Tuning a minibinder against a DUF5130 family protein

The target, a DUF5130 family protein from Actinospica (possibly a single domain of it): MAPGEATVIESAQIQRAIKIAEKRTGLNWSVFVGDLGAEPRAEALARHGALGPAAAESVLLAVDPAKHRLEIVTGSRARKRLDDRSCALAAASMAGTFAVRDLDGGIARGILALVEHVRRG

The starting design, a 70-residue minibinder: SFREEMEKFYEQLLEVLTSEEFPGPSGFEITIKMTFENEKQKEIFLKEFKPKIKKLLKERGIEVYLEAVV

A model of the two together, with the target as the first chain:
């Protein structure tokens, strides 16, 4: 795949992981791959907020392949079921996976790993 | 105790980063946000664990931005 932005939401592998995650957790899962700008954490937070009323139950994975940045944002209700430590472990694992440039696979595996840490409400 | 929980977290990070499945340094940067119950926990984390975590990840080619909030 050529460098630069690819809309990973179009990836069959990622879409399957999202569907599994939604069915198993009842949370909303969203992925953005593209330019996160000069302040990637702030951009990820803004994109998470733009999910609207469902943001509280949403988990966003935001990846900037060109700048080599990964951000995971959990909404206020999602955070009660998926804690910061689990997100940190997944982010570290995914960051290592991107070394082989398998973005779709790494993101899909990251989502499924996070699902295993979601507590029943 | 809080310190025991943070040591467990550190060991989990180490396991991820030394796993046979870990492909290697990617040059990626991540944010790790940690929310604490009180300022005492935050101070312990920032003083005792943040430097260790940043060093561990940096040795594996991952730069981390640590955010600590109460």
């Amino acid at each position: 795949m050529a460098p630069g932005e690819a809309t990973v939401i179009e990836s069959a592998q990622i879409q399957r992981a999202i569907k599994i995650a939604e069915k198993r957790t009842g949370l909303n899962w969203s992925v953005f791959v593209g330019d996160l700008g000069a302040e990637p954490r702030a951009e990820a937070l803004a994109r998470h907020g733009a999910l609207g009323p469902a943001a509280a139950e949403s988990v966003l994975l935001a990846v900037d392949p060109a700048k080599h940045r990964l951000e995971i944002v959990t909404g206020s209700r999602a955070r009660k079921r998926l804690d910061d430590r689990s997100c940190a472990l997944a982010a570290a694992s995914m960051a290592g996976t991107f070394a082989v440039r398998d973005l779709d696979g790494g993101i899909a595996r990251g989502i499924l790993a996070l699902v295993e840490h979601v507590r029943r409400g | 105790s809080f310190r025991e929980e943070m040591e467990k977290f550190y060991e989990q990070l180490l396991e991820v980063l030394t796993s046979e499945e870990f492909p290697g340094p990617s040059g990626f940067e991540i944010t790790i946000k940690m929310t604490f119950e009180n300022e005492k926990q935050k101070e312990i984390f920032l003083k005792e664990f943040k430097p260790k975590i940043k060093k561990l990840l940096k040795e594996r080619g991952i730069e981390v931005y640590l955010e600590a909030v109460v």

The site on the target combines a helical stretch, from D84 to about V100, with a strand carrying H68, R69, L70 and E71. The binder's first helix lies along target R85, A88, L89 and S93, and the loop after it reaches toward target A95 to V100. The binder's first strand pairs with the target's strand through backbone hydrogen bonds, then continues to target D84. All structures and outcomes here come from computation, and none has been checked by experiment.

Trial 1. Two binder positions become lysine: E to K at position 5 and Y to K at position 65. In the first helix, E5 forms a salt bridge with target R85, while Y65, on the second strand, rests against target R69. Computed binding is essentially unchanged, so the starting design stays. Neither lysine keeps a lasting contact, and binder M6 leaves target R85, though binder I30 and I62 pick up target A92. The two original contacts seem dispensable, unless those gains mask their loss.

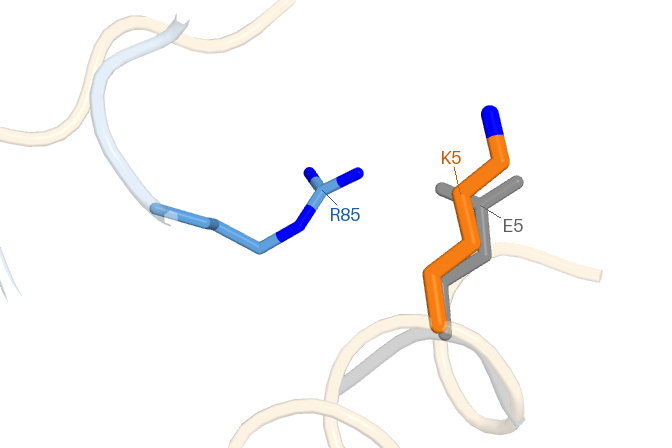
E to K at binder position 5 near target R85, with the old side chain in gray, the new one in orange and the target in blue. In every panel, a dashed line is a polar contact in that particular model; the text goes by what most predictions agree on, which may be fewer bonds.

Trial 2. The mutation is F to L at position 28, in the binder loop just before the first strand. The phenylalanine sits among target V63, H68, R69, L70, A95 and F98. The variant underperforms in silico and is dropped. Leucine reaches only target H68, A95 and F98, and nearby binder S26 loses its hydrogen bond to the target A95 backbone and its contact with target A99. Binder T31 gains a hydrogen bond to target R69, but in this design the smaller side chain appears to leave the pocket underfilled and the loop less well seated.

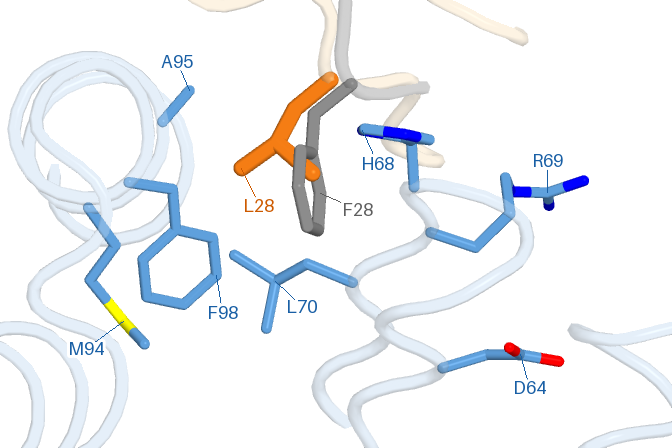
F to L at binder position 28, with target H68, R69, L70, A95 and F98 among its surroundings.

Trial 3. Next come F to E at position 9 and I to F at position 62. From the first helix, binder F9 covers target R85, A88 and L89, and loop residue I62 touches target A95. Computed binding goes down sharply, and the pair is discarded. The binder can no longer be placed reliably, so there are no new contacts to read. Pushing a charge onto a largely nonpolar patch is a plausible cause, but the bulkier ring at position 62 could also be responsible.

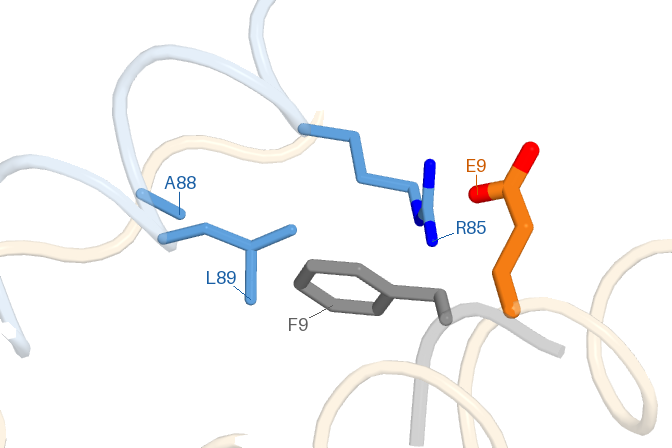
F to E at binder position 9, beside target R85, A88 and L89.

Trial 4. This variant combines Q to F at position 12, S to I at position 26, T to L at position 31 and K to N at position 33. Binder Q12 touches target L89, and S26 hydrogen-bonds to the target A95 backbone and meets A99. On the binder's strand, T31 touches target R41 and hydrogen-bonds to E71, while K33 sits near the like charge of target R79. The set is predicted to bind much more weakly and is not kept. Binder F12 still meets target L89, and N33 touches target R41. Binder I26 and L31 stay beside their partners, but their side chains cannot form hydrogen bonds, and binder F28 loses target V63. The missing polar bonds may explain the drop, though no mutation is tested alone.

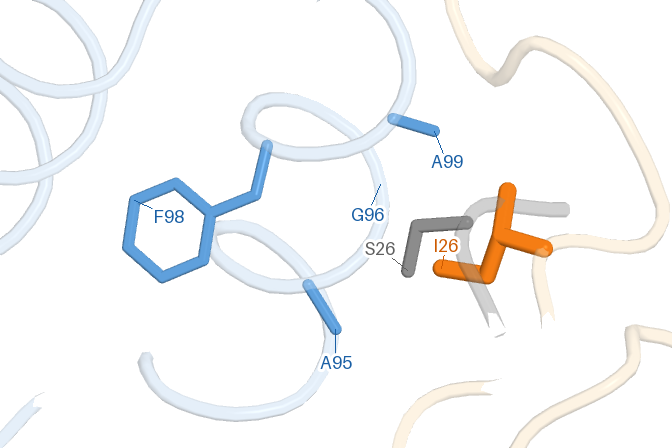
S to I at binder position 26, next to target A95, G96, F98 and A99.

Trial 5. Two neighbors on the first strand change: I to M at position 32 and K to A at position 33. Binder I32 contacts target A88, and K33 holds its positive charge near target R79. The pair outperforms the starting design in silico and becomes the best design so far. Methionine keeps the contact with target A88, alanine only grazes target R41 and D84, and binder I30 gains target A92. Removing the repulsion is a likely benefit, although the flexible methionine may also help the strand settle.

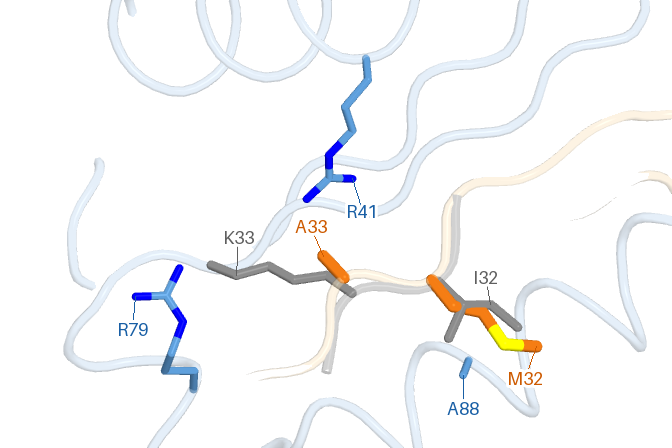
K to A at binder position 33 and I to M at position 32, with target R41, R79 and A88.

Trial 6. The mutation is E to N at position 11, a spot on the binder's first helix with no regular target partner. The calculation shows no real preference, and E11 stays. Asparagine is equally uninvolved, as one might expect away from the interface. A hydrogen bond from binder T35 to target D84 disappears at no evident cost.

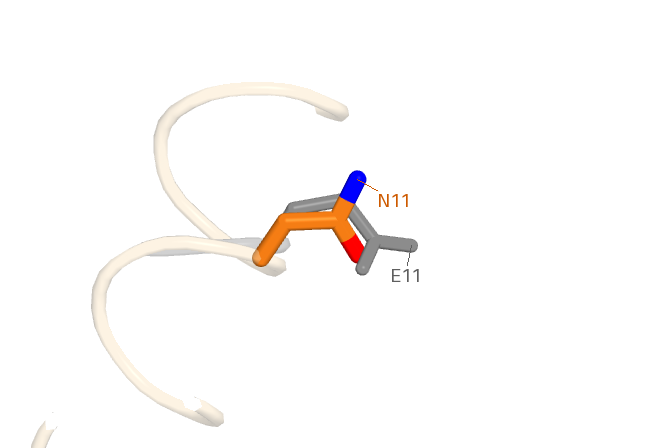
E to N at binder position 11, with no target residue near enough to draw.

Trial 7. The mutations are E to D at position 4, P to K at position 23, I to V at position 62 and V to A at position 64. Binder E4 and V64 make no persistent target contact, the loop's P23 lies against target G96, T97 and V100, and I62 touches target A95. Together they are predicted to strengthen binding, and all are carried into the best design so far. Binder K23 forms a backbone-to-backbone hydrogen bond with target G96, V62 merely brushes target A95, and D4 and A64 remain uninvolved. Proline lacks a backbone NH and restricts loop shape, so replacing it may be what permits the bond, but the credit belongs to the group.

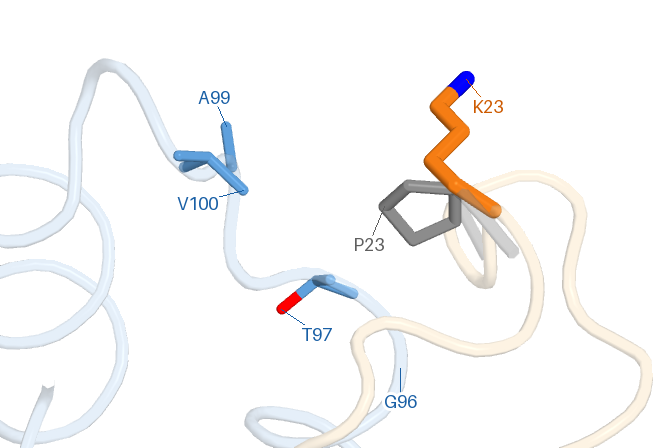
P to K at binder position 23, alongside target G96, T97, A99 and V100.

Trial 8. Here the binder takes F to M at position 2, F to L at position 9, M to I at position 34 and T to F at position 35. F9 covers target R85, A88 and L89, F2 grazes target R85, and M34 grazes target D84 and R85. T35 hydrogen-bonds to target D84 through both backbone and side chain. Computed binding holds about level, and nothing is adopted. Binder L9 keeps target R85 and L89 but not A88, which I34 now lightly touches, and M2 is out of contact. Binder F35 leans on target R79 and D84 and makes backbone hydrogen bonds to D84 and R85. Gains at the strand's end may offset a smaller footprint at position 9.

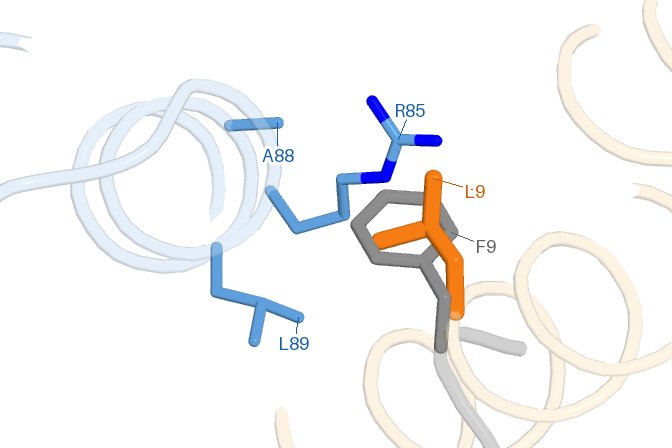
F to L at binder position 9, facing target R85, A88 and L89.

Trial 9. This trial pairs F to K at position 9 with E to Y at position 21. Binder F9 spans target R85, A88 and L89, while the loop's E21 only skims target G96 and T97. The calculation strongly disfavors the pair, which is set aside. Lysine retains just target R85, and tyrosine finds no stable partner. Binder Q12 loses target L89, K23 loses its bond with target G96, and E5 ends up near the like charge of target D83. Lysine probably suits this spot poorly, being a positive charge beside an arginine and a poor cover for the nonpolar patch.

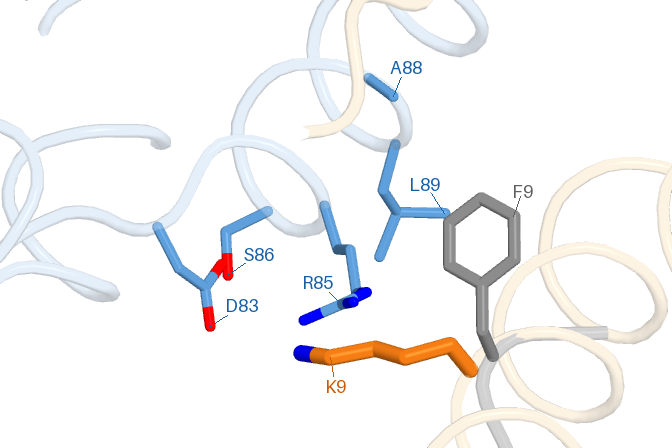
F to K at binder position 9, with target D83, R85, S86, A88 and L89.

Trial 10. The changes are S to F at position 26, F to K at position 28, M to L at position 32 and Y to M at position 65. Binder S26 hydrogen-bonds to the target A95 backbone, and F28 sits among target V63, H68, R69, A95 and F98. Binder M32 touches target A88, and Y65 touches target R69. Computed binding falls a long way, so the best design so far stands. Binder F26 moves into the pocket, meeting target V63, P65, F98 and L103, while K28 touches only target H68. Binder L32 keeps target A88, and M65 loses target R69. The loop gains backbone hydrogen bonds, yet a ring supplied from position 26 apparently cannot make up for the other changes.

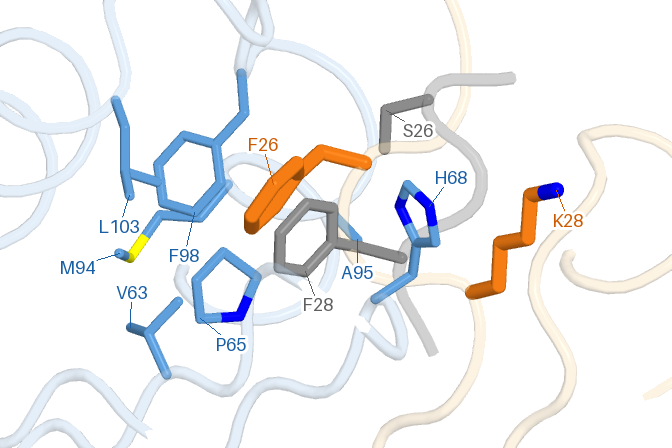
S to F at binder position 26 and F to K at position 28, around target V63, P65, H68, A95, F98 and L103.

Trial 11. F to L at position 28 returns, now on a binder carrying the mutations from trials 5 and 7. The phenylalanine touches target V63, H68, R69, A95 and F98. This time predicted binding is about the same, and F28 is retained. Leucine gives up target V63 but reaches L70 and M94. Binder E29 stops leaning on target R69, while S26 adds a backbone-to-backbone bond with target A95. Unlike in trial 2, the loop stays anchored, which suggests that the cost of a smaller residue depends on its surroundings.

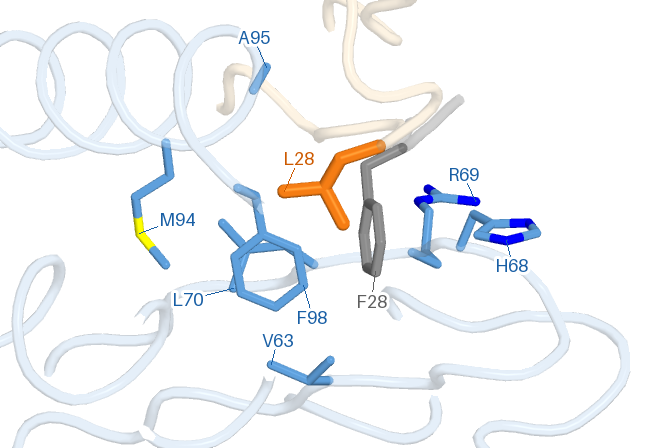
F to L at binder position 28, amid target V63, H68, R69, L70, M94, A95 and F98.

Trial 12. The same F to L at position 28 is joined by F to Y at position 9, L to F at position 17 and E to H at position 21. Binder F28 occupies its pocket, and F9 covers target R85, A88 and L89. Binder L17 just reaches target A92, and E21 skims target G96 and T97. The combination is predicted to weaken binding greatly and is rejected. Binder L28 sits much as in trial 11, F17 presses on target A92, and H21 brushes target T97. Binder Y9 hydrogen-bonds to the target R85 backbone but loses A88. Since L28 alone is neutral here, suspicion falls on the others, perhaps the added hydroxyl at position 9 or the bulk at 17.

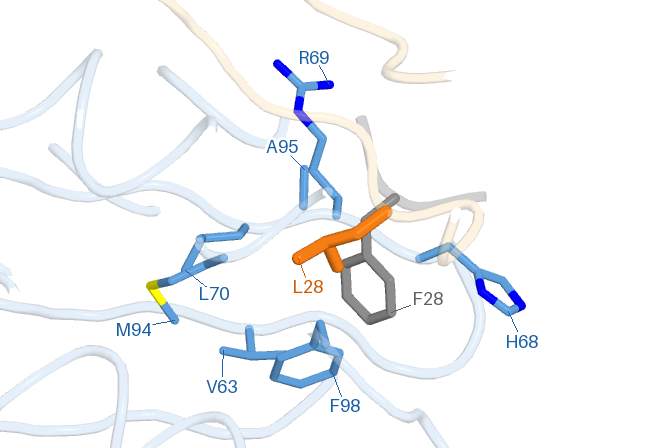
F to L at binder position 28, shown with target V63, H68, R69, L70, M94, A95 and F98.

Trial 13. The mutation is F to W at position 28, where the binder's ring meets target V63, H68, R69, A95 and F98. This variant is predicted to bind more tightly and becomes the best design so far. Tryptophan keeps those partners and adds target P65, L70 and L103, although binder E29 no longer rests on target R69. With only one mutation, the gain can be assigned to it, and the likely reason is that the larger ring fills a roomy, mostly hydrophobic pocket more completely.

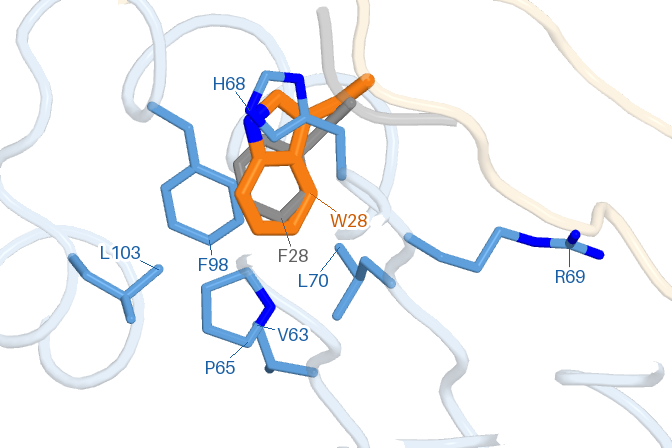
F to W at binder position 28, among target V63, P65, H68, R69, L70, F98 and L103.

Trial 14. This set is K to R at position 23, I to V at position 30, A to T at position 33 and Y to R at position 65. Binder K23 bonds to the target G96 backbone and touches V100, and I30 contacts target L70, A91 and A92. Binder A33 grazes target R41 and D84, and Y65 rests on target R69. The variant underperforms badly in silico and is not carried forward. Binder R23 loses the bond to target G96, V30 falls short of target A92, and T33 changes little. Binder R65 puts a positive charge near target R69, and T31 loses its hydrogen bond to that arginine. These losses and the repulsion probably add up, outweighing gains such as a salt bridge from binder E5 to target R85.

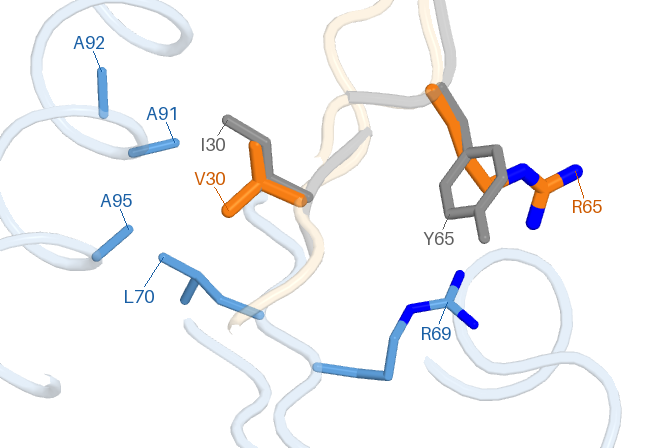
I to V at binder position 30 and Y to R at position 65, with target R69, L70, A91, A92 and A95.

Trial 15. The mutation is F to Y at position 22, a binder loop residue lying against target G96. Computed binding goes down, and F22 stays. Tyrosine still touches target G96 and binder E5 gains its salt bridge with target R85, but binder V16 loses target L89 and A92. The extra hydroxyl may nudge the first helix away from its nonpolar partners, though the contacts do not show how.

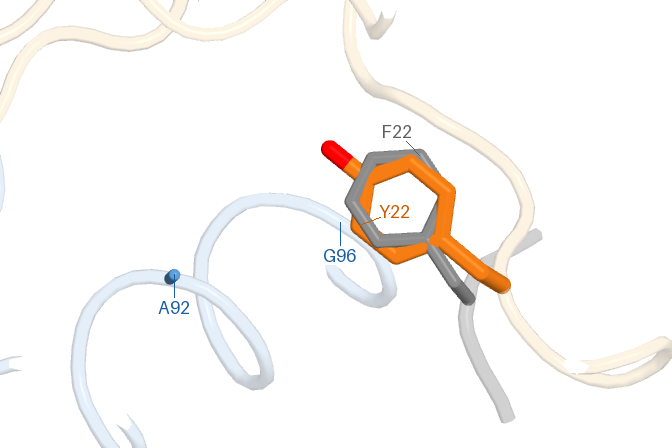
F to Y at binder position 22, near target A92 and G96.

Trial 16. Two residues of the first helix change: M to R at position 6 and F to M at position 9. Binder M6 lies along target R85, and F9 covers target R85, A88 and L89. The result is predicted to bind far more weakly and is discarded. Binder R6 forms a salt bridge with target D84, and others appear from binder E29 to target R69 and from binder E67 to target R41. However, M9 holds only target R85, binder V16 loses target L89, and K23 loses its bond with target G96. The new charge pairs seem to be poor compensation for lost hydrophobic cover and a looser loop.

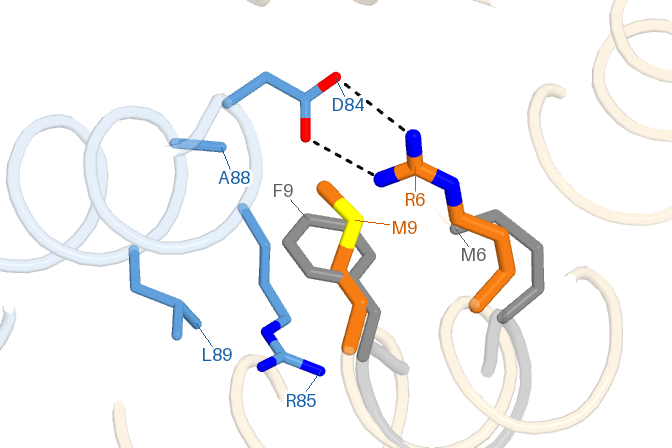
F to M at binder position 9 and M to R at position 6, with target D84, R85, A88 and L89.

Trial 17. The mutations are S to E at position 26 and E to R at position 29. Binder S26 hydrogen-bonds to the target A95 backbone and touches A99, while E29 pairs its backbone with target H68 and L70. The calculation disfavors the pair, and neither is kept. Binder R29 preserves the strand pairing but brings a like charge against target R69, which loses its hydrogen bond from binder T31. Binder E26 trades the serine's contacts for a backbone bond to target H68. Either the repulsion or the lost loop anchor could account for the decline.

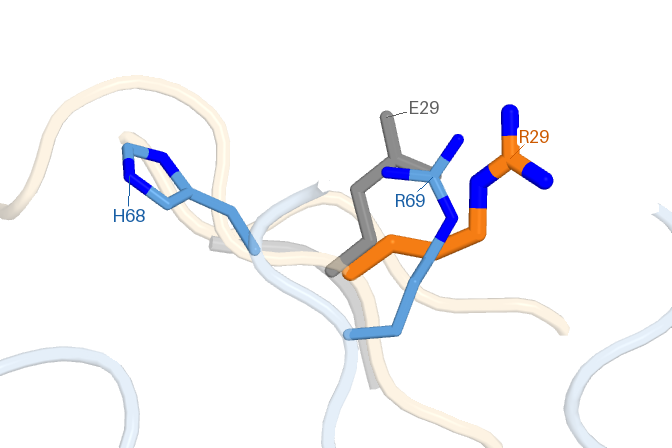
E to R at binder position 29, beside target H68 and R69.

The best design overall comes from trial 13 and carries the mutations from trials 5 and 7 as well. It has a confidently modelled interface and is predicted to bind far more tightly than the starting design.

Its sequence: SFRDEMEKFYEQLLEVLTSEEFKGPSGWEITMAMTFENEKQKEIFLKEFKPKIKKLLKERGVEAYLEAVV

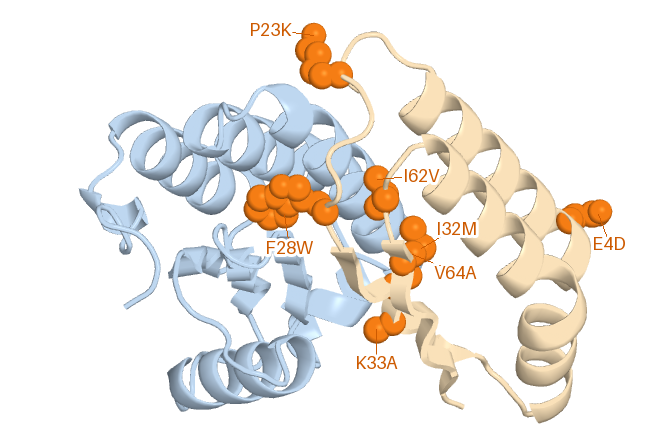
The whole final complex, with the target in pale blue, the binder in pale orange and the side chains that differ from the start as orange spheres.

So what does this target want? The predictions most clearly favor a large aromatic residue at binder position 28, where tryptophan fills the pocket lined by target V63, P65, L70, F98 and L103. They also favor hydrophobic cover over target A88, L89 and A92, supplied by binder F9, L13, V16, I30 and M32. At position 9, phenylalanine is the safest choice: leucine appears in a neutral variant, while glutamate, lysine, tyrosine and methionine appear only in much poorer ones, always with other mutations.

Around that core, the favored designs pair the backbone of binder position 29 with target H68 and L70, and keep small hydrogen-bonding side chains at binder positions 26 and 31. They have phenylalanine at 22 rather than tyrosine, a residue at 23 whose backbone bonds to target G96, and a small neutral residue at 33. The calculations suggest avoiding positive charges facing target R69, R79 and R85, and avoiding trades of hydrophobic contact for salt bridges.